# Computational notebook: a minibinder against the glycerol operon regulatory protein

## The starting design

The target was the glycerol operon regulatory protein from Nesterenkonia, a bacterial transcription regulator; the chain modelled may be only one of its domains. No laboratory measurements entered this notebook: every structure, contact and binding outcome below is a computational prediction.

Target sequence: MQSVDRALEILEVIHAHGGQLSLSELATQTGLPAPTAHRLLRTMIAKGYIRQLANRSYCLGEKLILLGEAAAARA

Starting binder sequence: SPADKKRAIDFFISDGADTIADLLDEIAAEQGGGPADASEIKHLTPAQRKRVRRRLEKVVERAGLDRFGIRVTDADLDRFIDAYLAAA

Modelled complex:
């Protein structure tokens, strides 16, 4: 359950800070060790929730658009 | 400059973490596993650890940490590797 909380916080922190953050910035904002954040980010990238940019920063991924569309359809 | 130093450290942390992740994938594949098995690796043999350290040395070089008086020892690399393995 801690891993779910941490992954959700990563999404929220990226949103709150202009839509992209470096690994070091994400670790600082979440209070996670950088290796811990990296492992979560790697999983989130594989699932489409996060995308790594050319400058190595992380931004929100396309899966969130699909989920948001589905949620909006049910509103 | 302090900003340039921070960018170099951030580069090392990010590329270093990517490097470890890639090596765990390679190790798992050598043992007949896939990426899911790589995520379960908690321990490295001495040879595997040395292999990871040598690749991380290349990341140190690319990051240019020496320009900023930052010296990265084998012990520092081992701590970074251990932190990554423990994060699983």
């Amino acid at each position: 359950m801690q891993s779910v909380d941490r992954a959700l916080e990563i999404l929220e922190v990226i949103h709150a800070h202009g839509g992209q953050l470096s690994l070091s910035e994400l670790a600082t904002q979440t209070g996670l060790p950088a290796p811990t954040a990296h492992r979560l980010l790697r999983t989130m990238i594989a699932k489409g929730y996060i995308r790594q940019l050319a400058n190595r920063s992380y931004c929100l991924g396309e899966k969130l658009i699909l989920l948001g569309e589905a949620a909006a359809a049910r509103a | 400059s302090p900003a340039d130093k921070k960018r170099a450290i951030d580069f090392f942390i990010s590329d270093g973490a990517d490097t470890i992740a890639d090596l765990l994938d390679e190790i798992a594949a050598e043992q007949g596993g896939g990426p899911a098995d790589a995520s379960e690796i908690k321990h490295l043999t001495p040879a595997q650890r040395k292999r990871v350290r040598r690749r991380l040395e290349k990341v140190v070089e690319r990051a240019g940490l020496d320009r900023f008086g930052i010296r990265v020892t084998d012990a520092d690399l081992d701590r970074f590797i251990d932190a990554y393995l423990a994060a699983a």

The binder was an 88-residue minibinder that met the target mainly through its helices 1 and 4. On helix 1, binder Asp10 hydrogen-bonded to target Ser24 and Ile13 packed against target Leu23. Asp15 and Asp18 formed salt bridges with target Arg56, and Asp18 also hydrogen-bonded to target His38. Ala17 lay against His38, Ala21 lay against target Arg42, and Asp25 paired with Arg42. On helix 4, Ala83, Tyr84 and Ala87 covered target Pro35, with Tyr84 also reaching His38 and Arg39. The target thus offered a positively charged surface beside a small nonpolar patch.

## p.Asp10Ala/p.Asp18Glu

This mutant changed two helix 1 acids. Asp10 had hydrogen-bonded to target Ser24; Asp18 had hydrogen-bonded to His38 and paired with Arg56. With both substitutions, the binder was predicted to bind about as strongly as before, so the starting design remained the incumbent. Ala10 made no steady contact, while Glu18 kept the His38 hydrogen bond, packed on that residue and paired with Arg42 instead of Arg56. The retained negative charge at 18 may have offset the loss at 10.

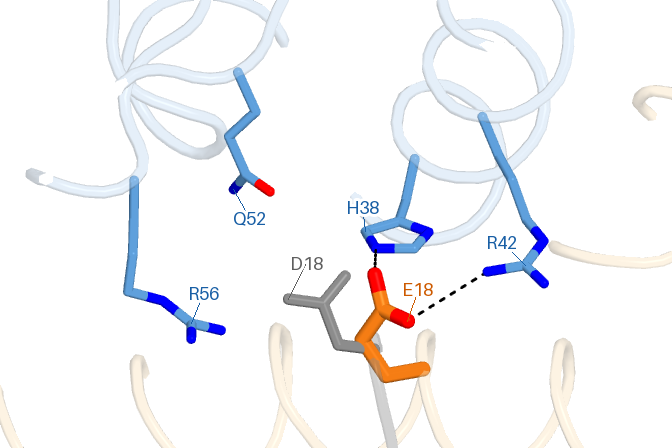
Close-up of p.Asp18Glu, with the old side chain gray, the new one orange and target residues His38, Arg42, Gln52 and Arg56 blue. Each close-up shows one of several predicted models, with close polar atoms joined by dashes; the description keeps to bonds found in a majority of the models.

## p.Ala21Asp

Ala21, on helix 1, had packed its small side chain against target Arg42. Versus the incumbent, the p.Ala21Asp mutant was predicted to be the weaker binder, and it was not carried forward. Asp21 could not be placed with confidence. An acid near an arginine looks attractive on charge alone, but here it probably did not repay the loss of a small, nonpolar contact.

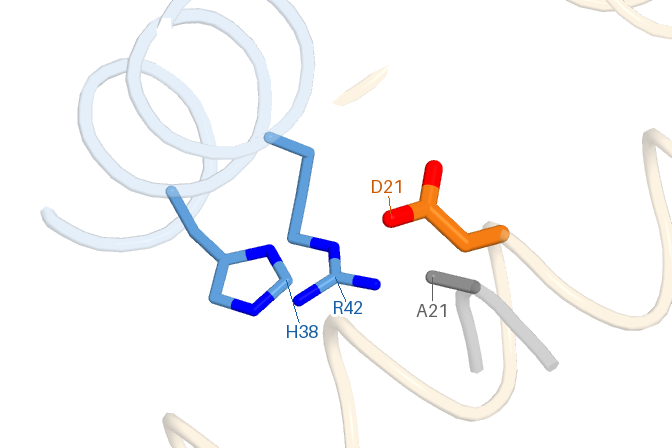
Close-up of p.Ala21Asp, with target residues His38 and Arg42.

## p.Asp10Phe

This substitution returned to Asp10 and its hydrogen bond to target Ser24, replacing a small acid with a large aromatic. For the mutant, predicted binding affinity held about steady, and the starting design stayed the incumbent. Phe10 had no reliable modelled position, so its contacts could not be read. The hydrogen bond was perhaps worth little in this background.

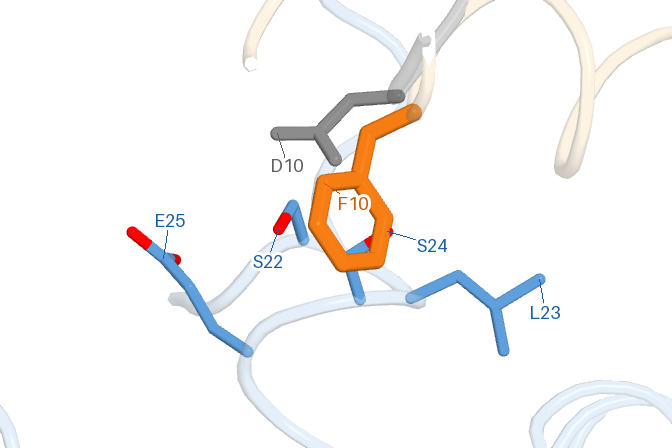
Close-up of p.Asp10Phe, the mutant laid onto the earlier design's pose, with target residues Ser22, Leu23, Ser24 and Glu25.

## p.Ser14Thr

Ser14 sat on helix 1 and only grazed target Leu23, His38, Gln52, Arg56 and Tyr58. The predicted binding outlook for p.Ser14Thr was strongly positive, and this mutant became the new incumbent. Thr14 grazed the same five residues, and Ile13 no longer packed on Leu23, so the contact list did not explain the size of the gain. One possibility is that threonine's extra methyl group filled space that serine had left open.

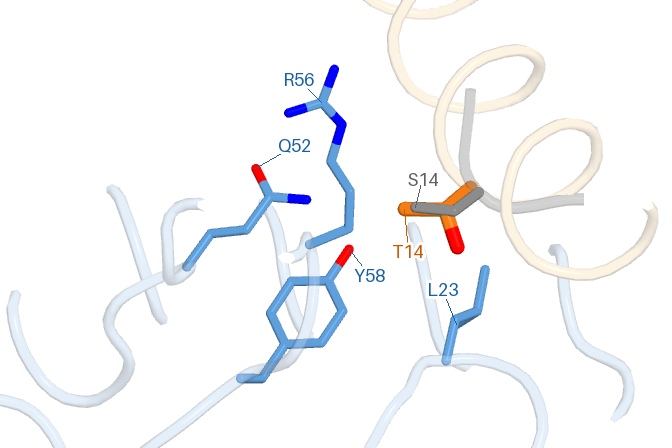
Close-up of p.Ser14Thr, with target residues Leu23, Gln52, Arg56 and Tyr58.

## p.Asp25Glu

Asp25, further along helix 1, formed a salt bridge with target Arg42. The substitution kept the charge and lengthened the side chain. So, against the incumbent, the mutant was predicted to bind more weakly, and it was set aside. Glu25 still paired with Arg42, Asp18 gained a salt bridge to the same arginine, and the backbone of binder Ser39 hydrogen-bonded to target Arg39. The contacts did not account for the loss; the longer side chain may simply have fitted less well.

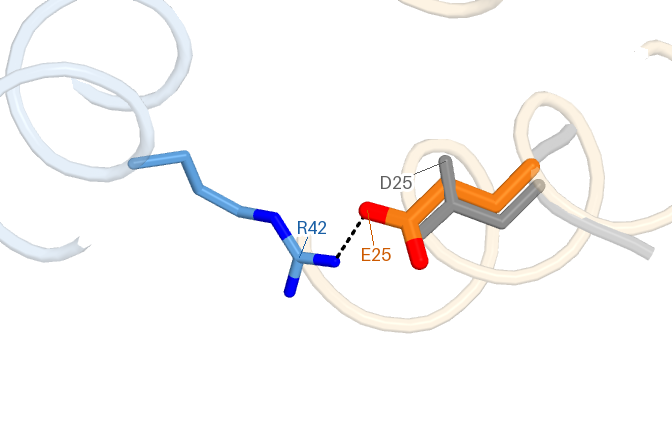
Close-up of p.Asp25Glu, with target residue Arg42.

## p.Ala36Pro

Ala36 lay on helix 2 and made no steady contact with the target. Note on p.Ala36Pro: predicted binding went down by a large margin, and the Thr14 design remained the incumbent. Pro36 touched nothing either, but contacts shifted elsewhere. The backbones of binder Ala38 and Ile41 now hydrogen-bonded to target Arg39, and Phe80 packed on Pro35. Lost were Asp22's salt bridge with Arg42, Tyr84's hydrogen bond to His38 and Ala87's packing on Pro35. Proline restricts the backbone, which may have disturbed how the binder sat.

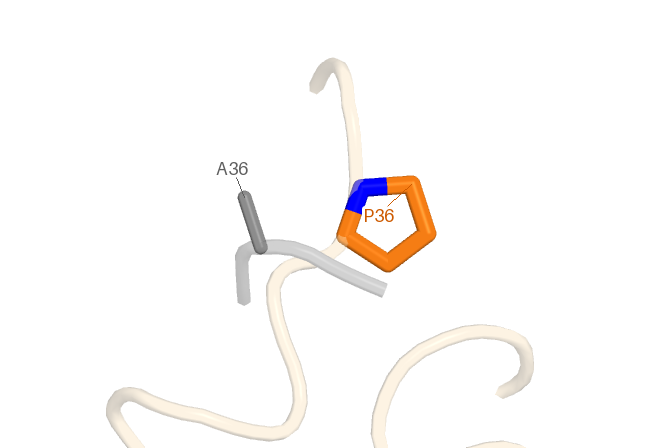
Close-up of p.Ala36Pro, the old binder laid onto the new pose; no target residue is close enough to be drawn.

## p.Phe11Arg/p.Asp25Glu

Here p.Asp25Glu came back alongside a second helix 1 substitution. Phe11 had grazed target Arg56, and Asp25 had paired with Arg42. If the incumbent was edited by both, it was predicted to bind less strongly, and the pair was dropped. Arg11 made no steady contact, while Glu25 kept its salt bridge. Backbone hydrogen bonds from binder Ala38, Ser39 and Ile41 to target Arg39 appeared, but Asp22's salt bridge, Tyr84's hydrogen bond to His38 and Ala87's packing on Pro35 vanished. Placing a positive charge near Arg56 was a likely liability, though this mutant could not separate the two effects.

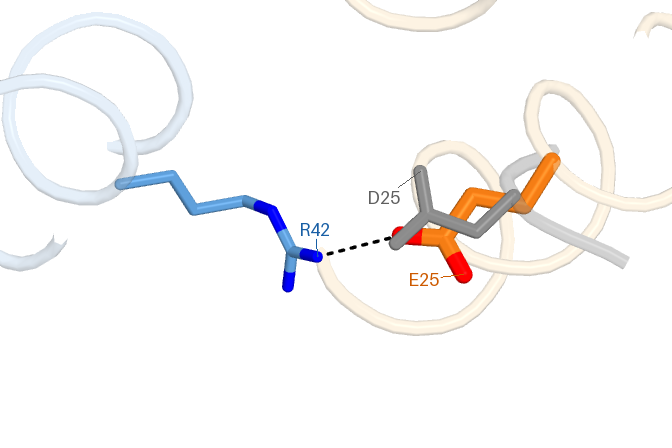
Close-up of p.Asp25Glu from this double mutant, with target residue Arg42.

## p.Asp15Asn/p.Asp18Pro

Asp15 had packed on and paired with target Arg56, while Asp18 had hydrogen-bonded to His38. Versus the incumbent, this double mutant was predicted to be much the weaker binder, so the incumbent stood. Neither new side chain had a dependable position. Both substitutions removed a negative charge facing a positively charged surface, and proline is also poorly suited to the middle of a helix; which mattered more was not resolved.

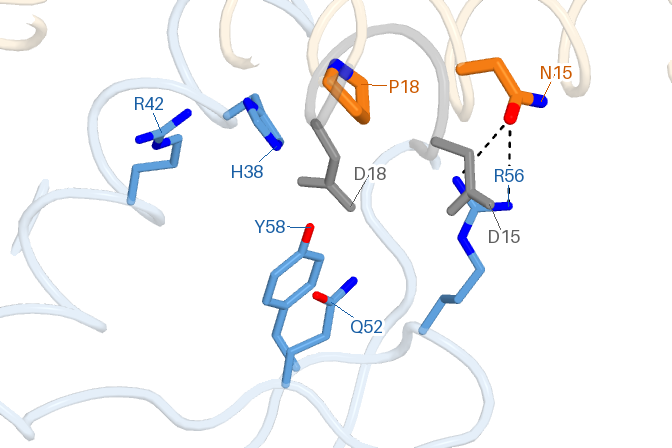
Close-up of p.Asp15Asn and p.Asp18Pro, with target residues His38, Arg42, Gln52, Arg56 and Tyr58.

## p.Ala17Val/p.Ala21Gly

Two small helix 1 residues changed together: Ala17, which had packed on target His38, and Ala21, which had packed on Arg42. For this mutant, the predicted binding affinity declined sharply, and it was not kept. Neither Val17 nor Gly21 was placed confidently. Glycine removes a side chain and loosens a helix, which may have contributed, but valine's share remained unknown.

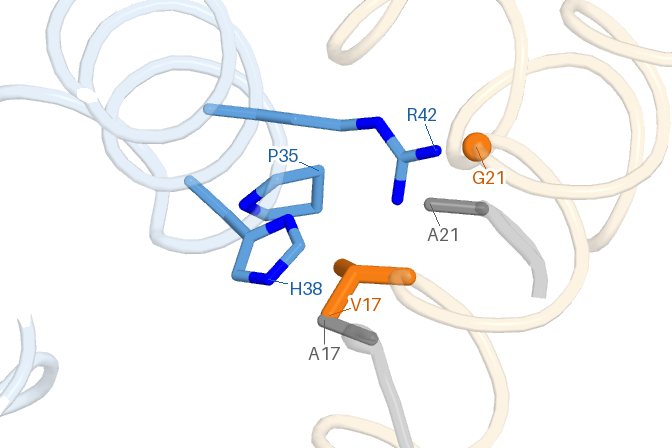
Close-up of p.Ala17Val and p.Ala21Gly, with target residues Pro35, His38 and Arg42.

## p.Phe11Arg

This mutant tested the Phe11 substitution alone, where the aromatic ring had grazed target Arg56. The predicted binding outlook was negative, and the incumbent was unchanged. Arg11 held no steady contact. The backbones of Ala38, Ser39 and Ile41 gained hydrogen bonds to target Arg39, whereas Asp22 lost its salt bridge with Arg42 and Tyr84 lost both its hydrogen bond to and its packing on His38. Repulsion between like charges at Arg56 is a plausible cause.

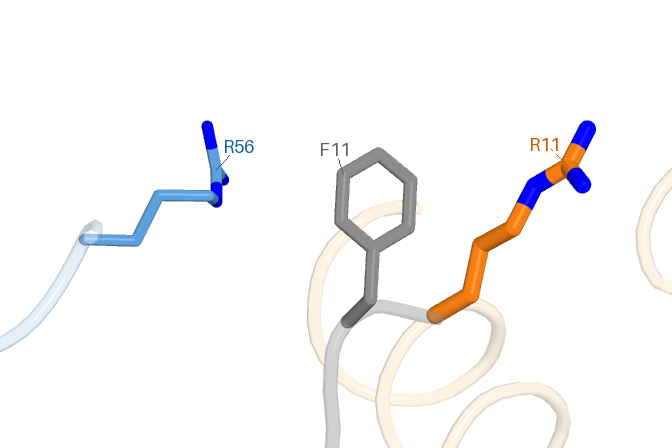
Close-up of p.Phe11Arg, with target residue Arg56.

## p.Asp37Pro

Asp37 sat on helix 2, without steady target contact. So, for p.Asp37Pro against the incumbent, the mutant was predicted to bind more weakly, and it went no further. Pro37 made no steady contact, and no other contact change was seen to explain the result. An indirect effect of proline's rigid backbone is possible.

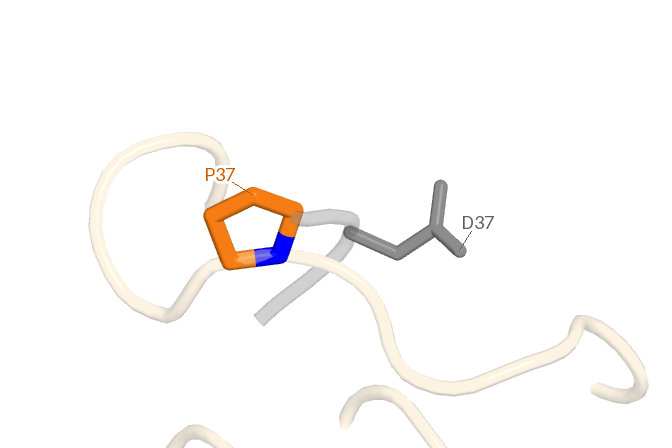
Close-up of p.Asp37Pro; no target residue is close enough to be drawn.

## p.Asp10Asn

Asp10 was revisited, now in the Thr14 background, where it still hydrogen-bonded to target Ser24. Note on p.Asp10Asn: predicted binding fell by a large margin, and the incumbent held. Asn10 only grazed Ser24. Ala38, Ser39 and Ile41 gained backbone hydrogen bonds to target Arg39, but Asp15 lost its salt bridge with Arg56, Tyr84 its hydrogen bond to His38 and Ala87 its packing on Pro35. Losing the charge cannot be the whole story, since alanine (alongside p.Asp18Glu) and phenylalanine had been tolerated here in the starting background.

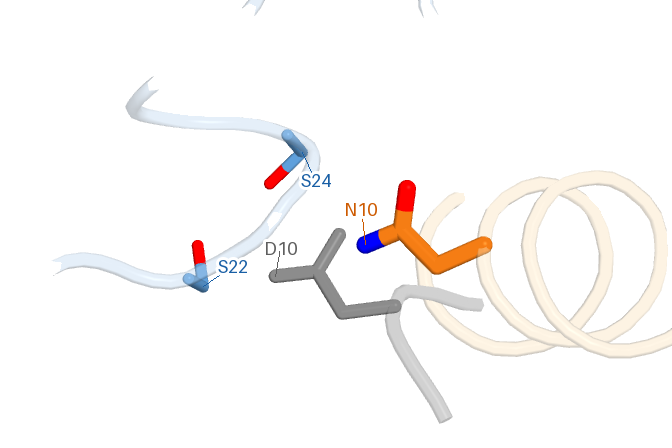
Close-up of p.Asp10Asn, with target residues Ser22 and Ser24.

## p.Ala87Asn/p.Ala88Gly

These substitutions lay at the binder's C-terminal end. Ala87 had packed on target Pro35 and Thr36, and Ala88 had grazed Arg39. If the incumbent was edited this way, it was predicted to bind less strongly, and the change was discarded. Yet Asn87 packed on Pro33 and Pro35 and made a backbone hydrogen bond to Thr36, Gly88 still grazed Arg39, Thr14 packed on Arg56 and Tyr58, and Asp18's backbone hydrogen-bonded to His38. The added contacts did not explain the decline; a polar side chain against proline may have been a poor exchange for alanine.

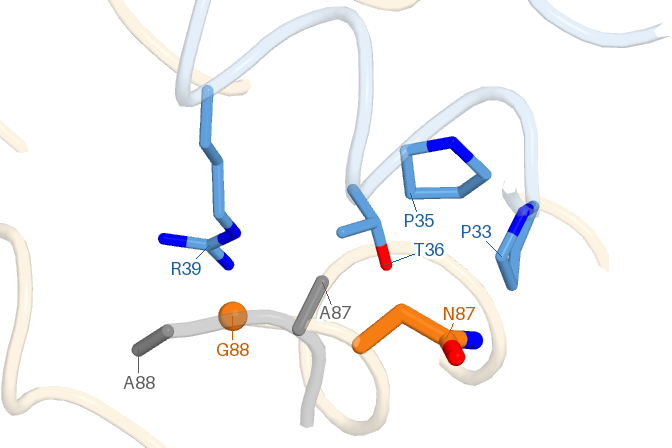
Close-up of p.Ala87Asn and p.Ala88Gly, with target residues Pro33, Pro35, Thr36 and Arg39.

## p.Ala17Ile/p.Ala83Gly

Ala17 had packed on target His38, and Ala83, on helix 4, had grazed Pro35. Versus the incumbent, this double mutant was predicted to be far the weaker binder, so nothing was carried forward. Neither Ile17 nor Gly83 had a confident position. Isoleucine is bulky close to the backbone and may have fitted badly, but the loss of alanine at 83 could also have counted.

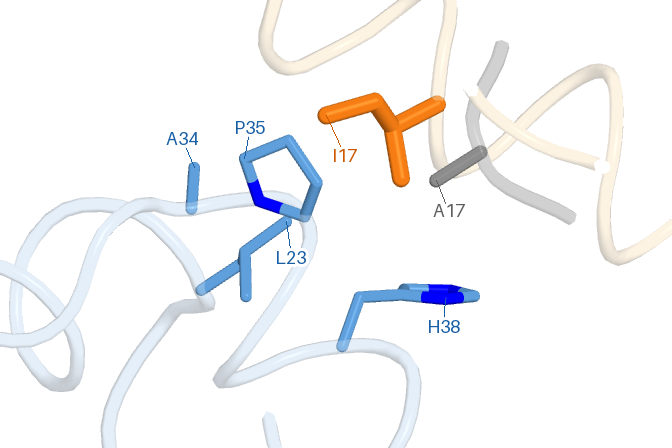
Close-up of p.Ala17Ile, with target residues Leu23, Ala34, Pro35 and His38.

## p.Ala17Phe/p.Val60Ala

Ala17 again began with its packing on target His38; Val60, on helix 3, made no steady target contact. For this mutant, the predicted binding affinity improved greatly, and it became the new incumbent. Phe17 packed on Leu23, Ala34, Pro35 and His38, while Ala60 remained without contact. Asp18 also gained a backbone hydrogen bond to His38. The broad aromatic ring probably covered the nonpolar patch better than alanine, although the pair did not isolate its effect from that of p.Val60Ala.

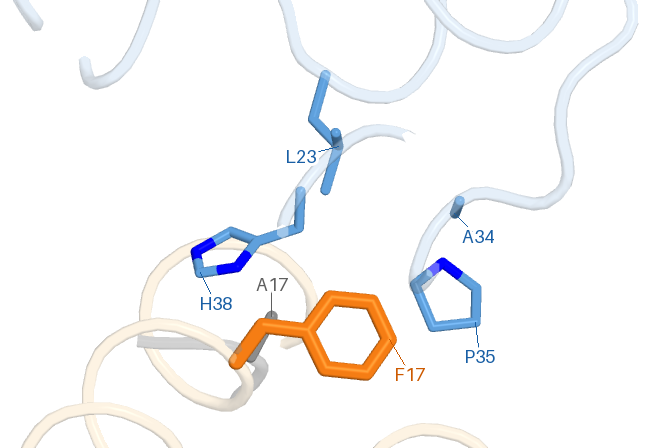
Close-up of p.Ala17Phe, with target residues Leu23, Ala34, Pro35 and His38.

## p.Phe11Arg/p.Asp18Gln

In the new incumbent, Phe11 packed on target Asn55 and Arg56, and Asp18 hydrogen-bonded to His38 and Gln52, with a further backbone hydrogen bond to His38. The predicted binding outlook for the double mutant was strongly negative, and the Phe17 design stayed the incumbent. Arg11 packed on Arg56 despite their like charges. Gln18 kept a hydrogen bond to His38 and packed on it, but Tyr84 lost both of its His38 contacts. Charge repulsion at Arg56 again fits the result, with glutamine's part unresolved.

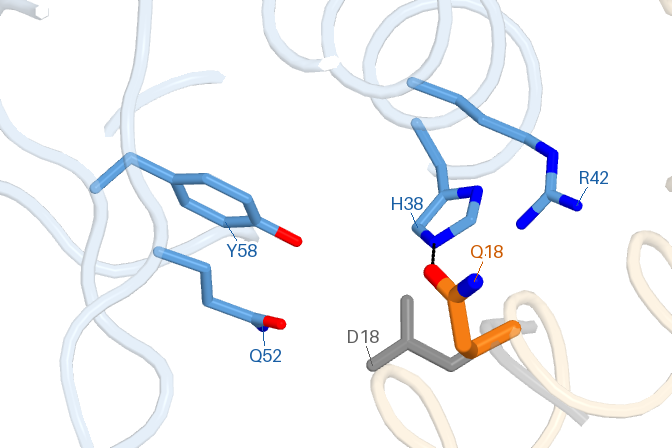
Close-up of p.Asp18Gln, with target residues His38, Arg42, Gln52 and Tyr58.

## p.Ala21Glu/p.Ser39Glu

Ala21 had packed on target Arg42, and Ser39, on helix 2, had grazed Arg39. So, for this pair against the incumbent, the mutant was predicted to bind much more weakly, and it was rejected. Glu21 nevertheless formed salt bridges with Arg39 and Arg42 and packed on Arg42, while Glu39 made no steady contact. The new salt bridges did not explain the drop; crowding by the larger side chain at 21 is one possibility.

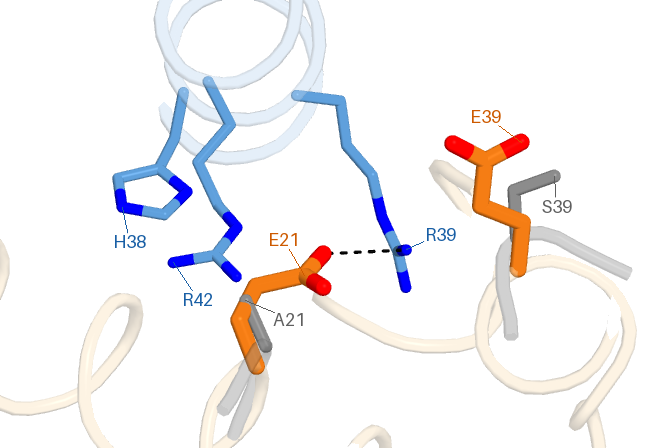
Close-up of p.Ala21Glu and p.Ser39Glu, with target residues His38, Arg39 and Arg42.

## p.Phe17Met

Phe17 had packed on target Leu23, Ala34, Pro35 and His38. Note on p.Phe17Met: predicted binding went down by a large margin, and the incumbent was retained. Met17 packed on the same four residues. Asp18 gained a salt bridge with Arg56, and Ser39 a backbone hydrogen bond to Arg39, but Phe11 and Asp15 no longer packed on Arg56 and Asp18 lost its backbone hydrogen bond to His38. A flexible, non-aromatic chain was probably a poorer filler than the flat ring.

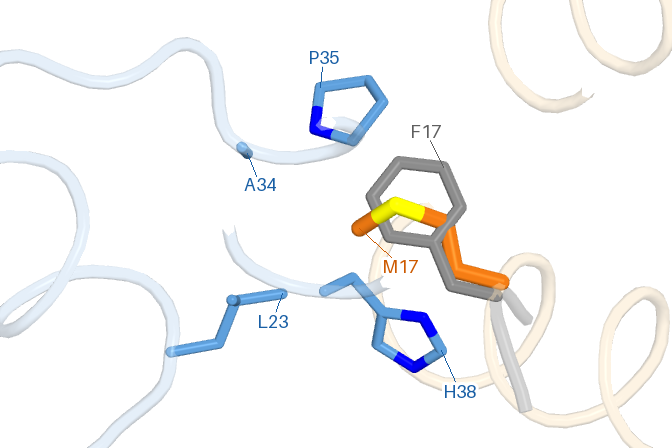
Close-up of p.Phe17Met, with target residues Leu23, Ala34, Pro35 and His38.

## The final design

The overall best was the incumbent carrying p.Ser14Thr, p.Ala17Phe and p.Val60Ala, predicted to bind far more strongly than the starting design.

Final binder sequence: SPADKKRAIDFFITDGFDTIADLLDEIAAEQGGGPADASEIKHLTPAQRKRVRRRLEKVAERAGLDRFGIRVTDADLDRFIDAYLAAA

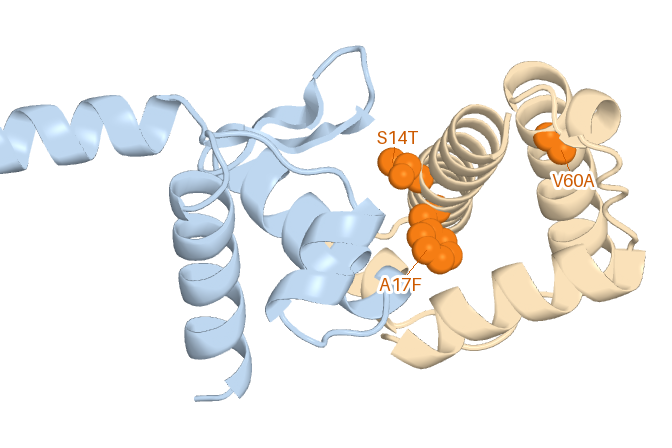
The whole final complex, target pale blue and binder pale orange, with the side chains that differ from the start as orange spheres.

## What this target wants from a binder

The predictions favored a helix 1 that combined one large aromatic, small neighbors and well-placed acids. At position 17, phenylalanine suited the patch formed by target Leu23, Ala34, Pro35 and His38. Methionine alone was much worse there, and valine and isoleucine also failed, though each was tested with a second substitution. Threonine was favored over serine at 14, and phenylalanine over arginine at 11, beside target Arg56.

Asp25 was preferred to glutamate, even though both paired with target Arg42. Acids at 15 and 18 suited the positively charged surface, but the evidence came from paired substitutions, and glutamate at 18 was tolerated in one of them. Position 21 favored alanine: aspartate alone was worse, and glycine and glutamate lost in pairs. Position 10 was less clear, with asparagine poor but alanine and phenylalanine roughly neutral in the earlier background.

On helix 4, Tyr84 spanned target Pro35, His38 and Arg39 but was never varied, and keeping Ala87 small and nonpolar looked prudent. The predictions advised against proline at 36 or 37, even without direct contact there, and against assuming that an added salt bridge or hydrogen bond must mean tighter binding.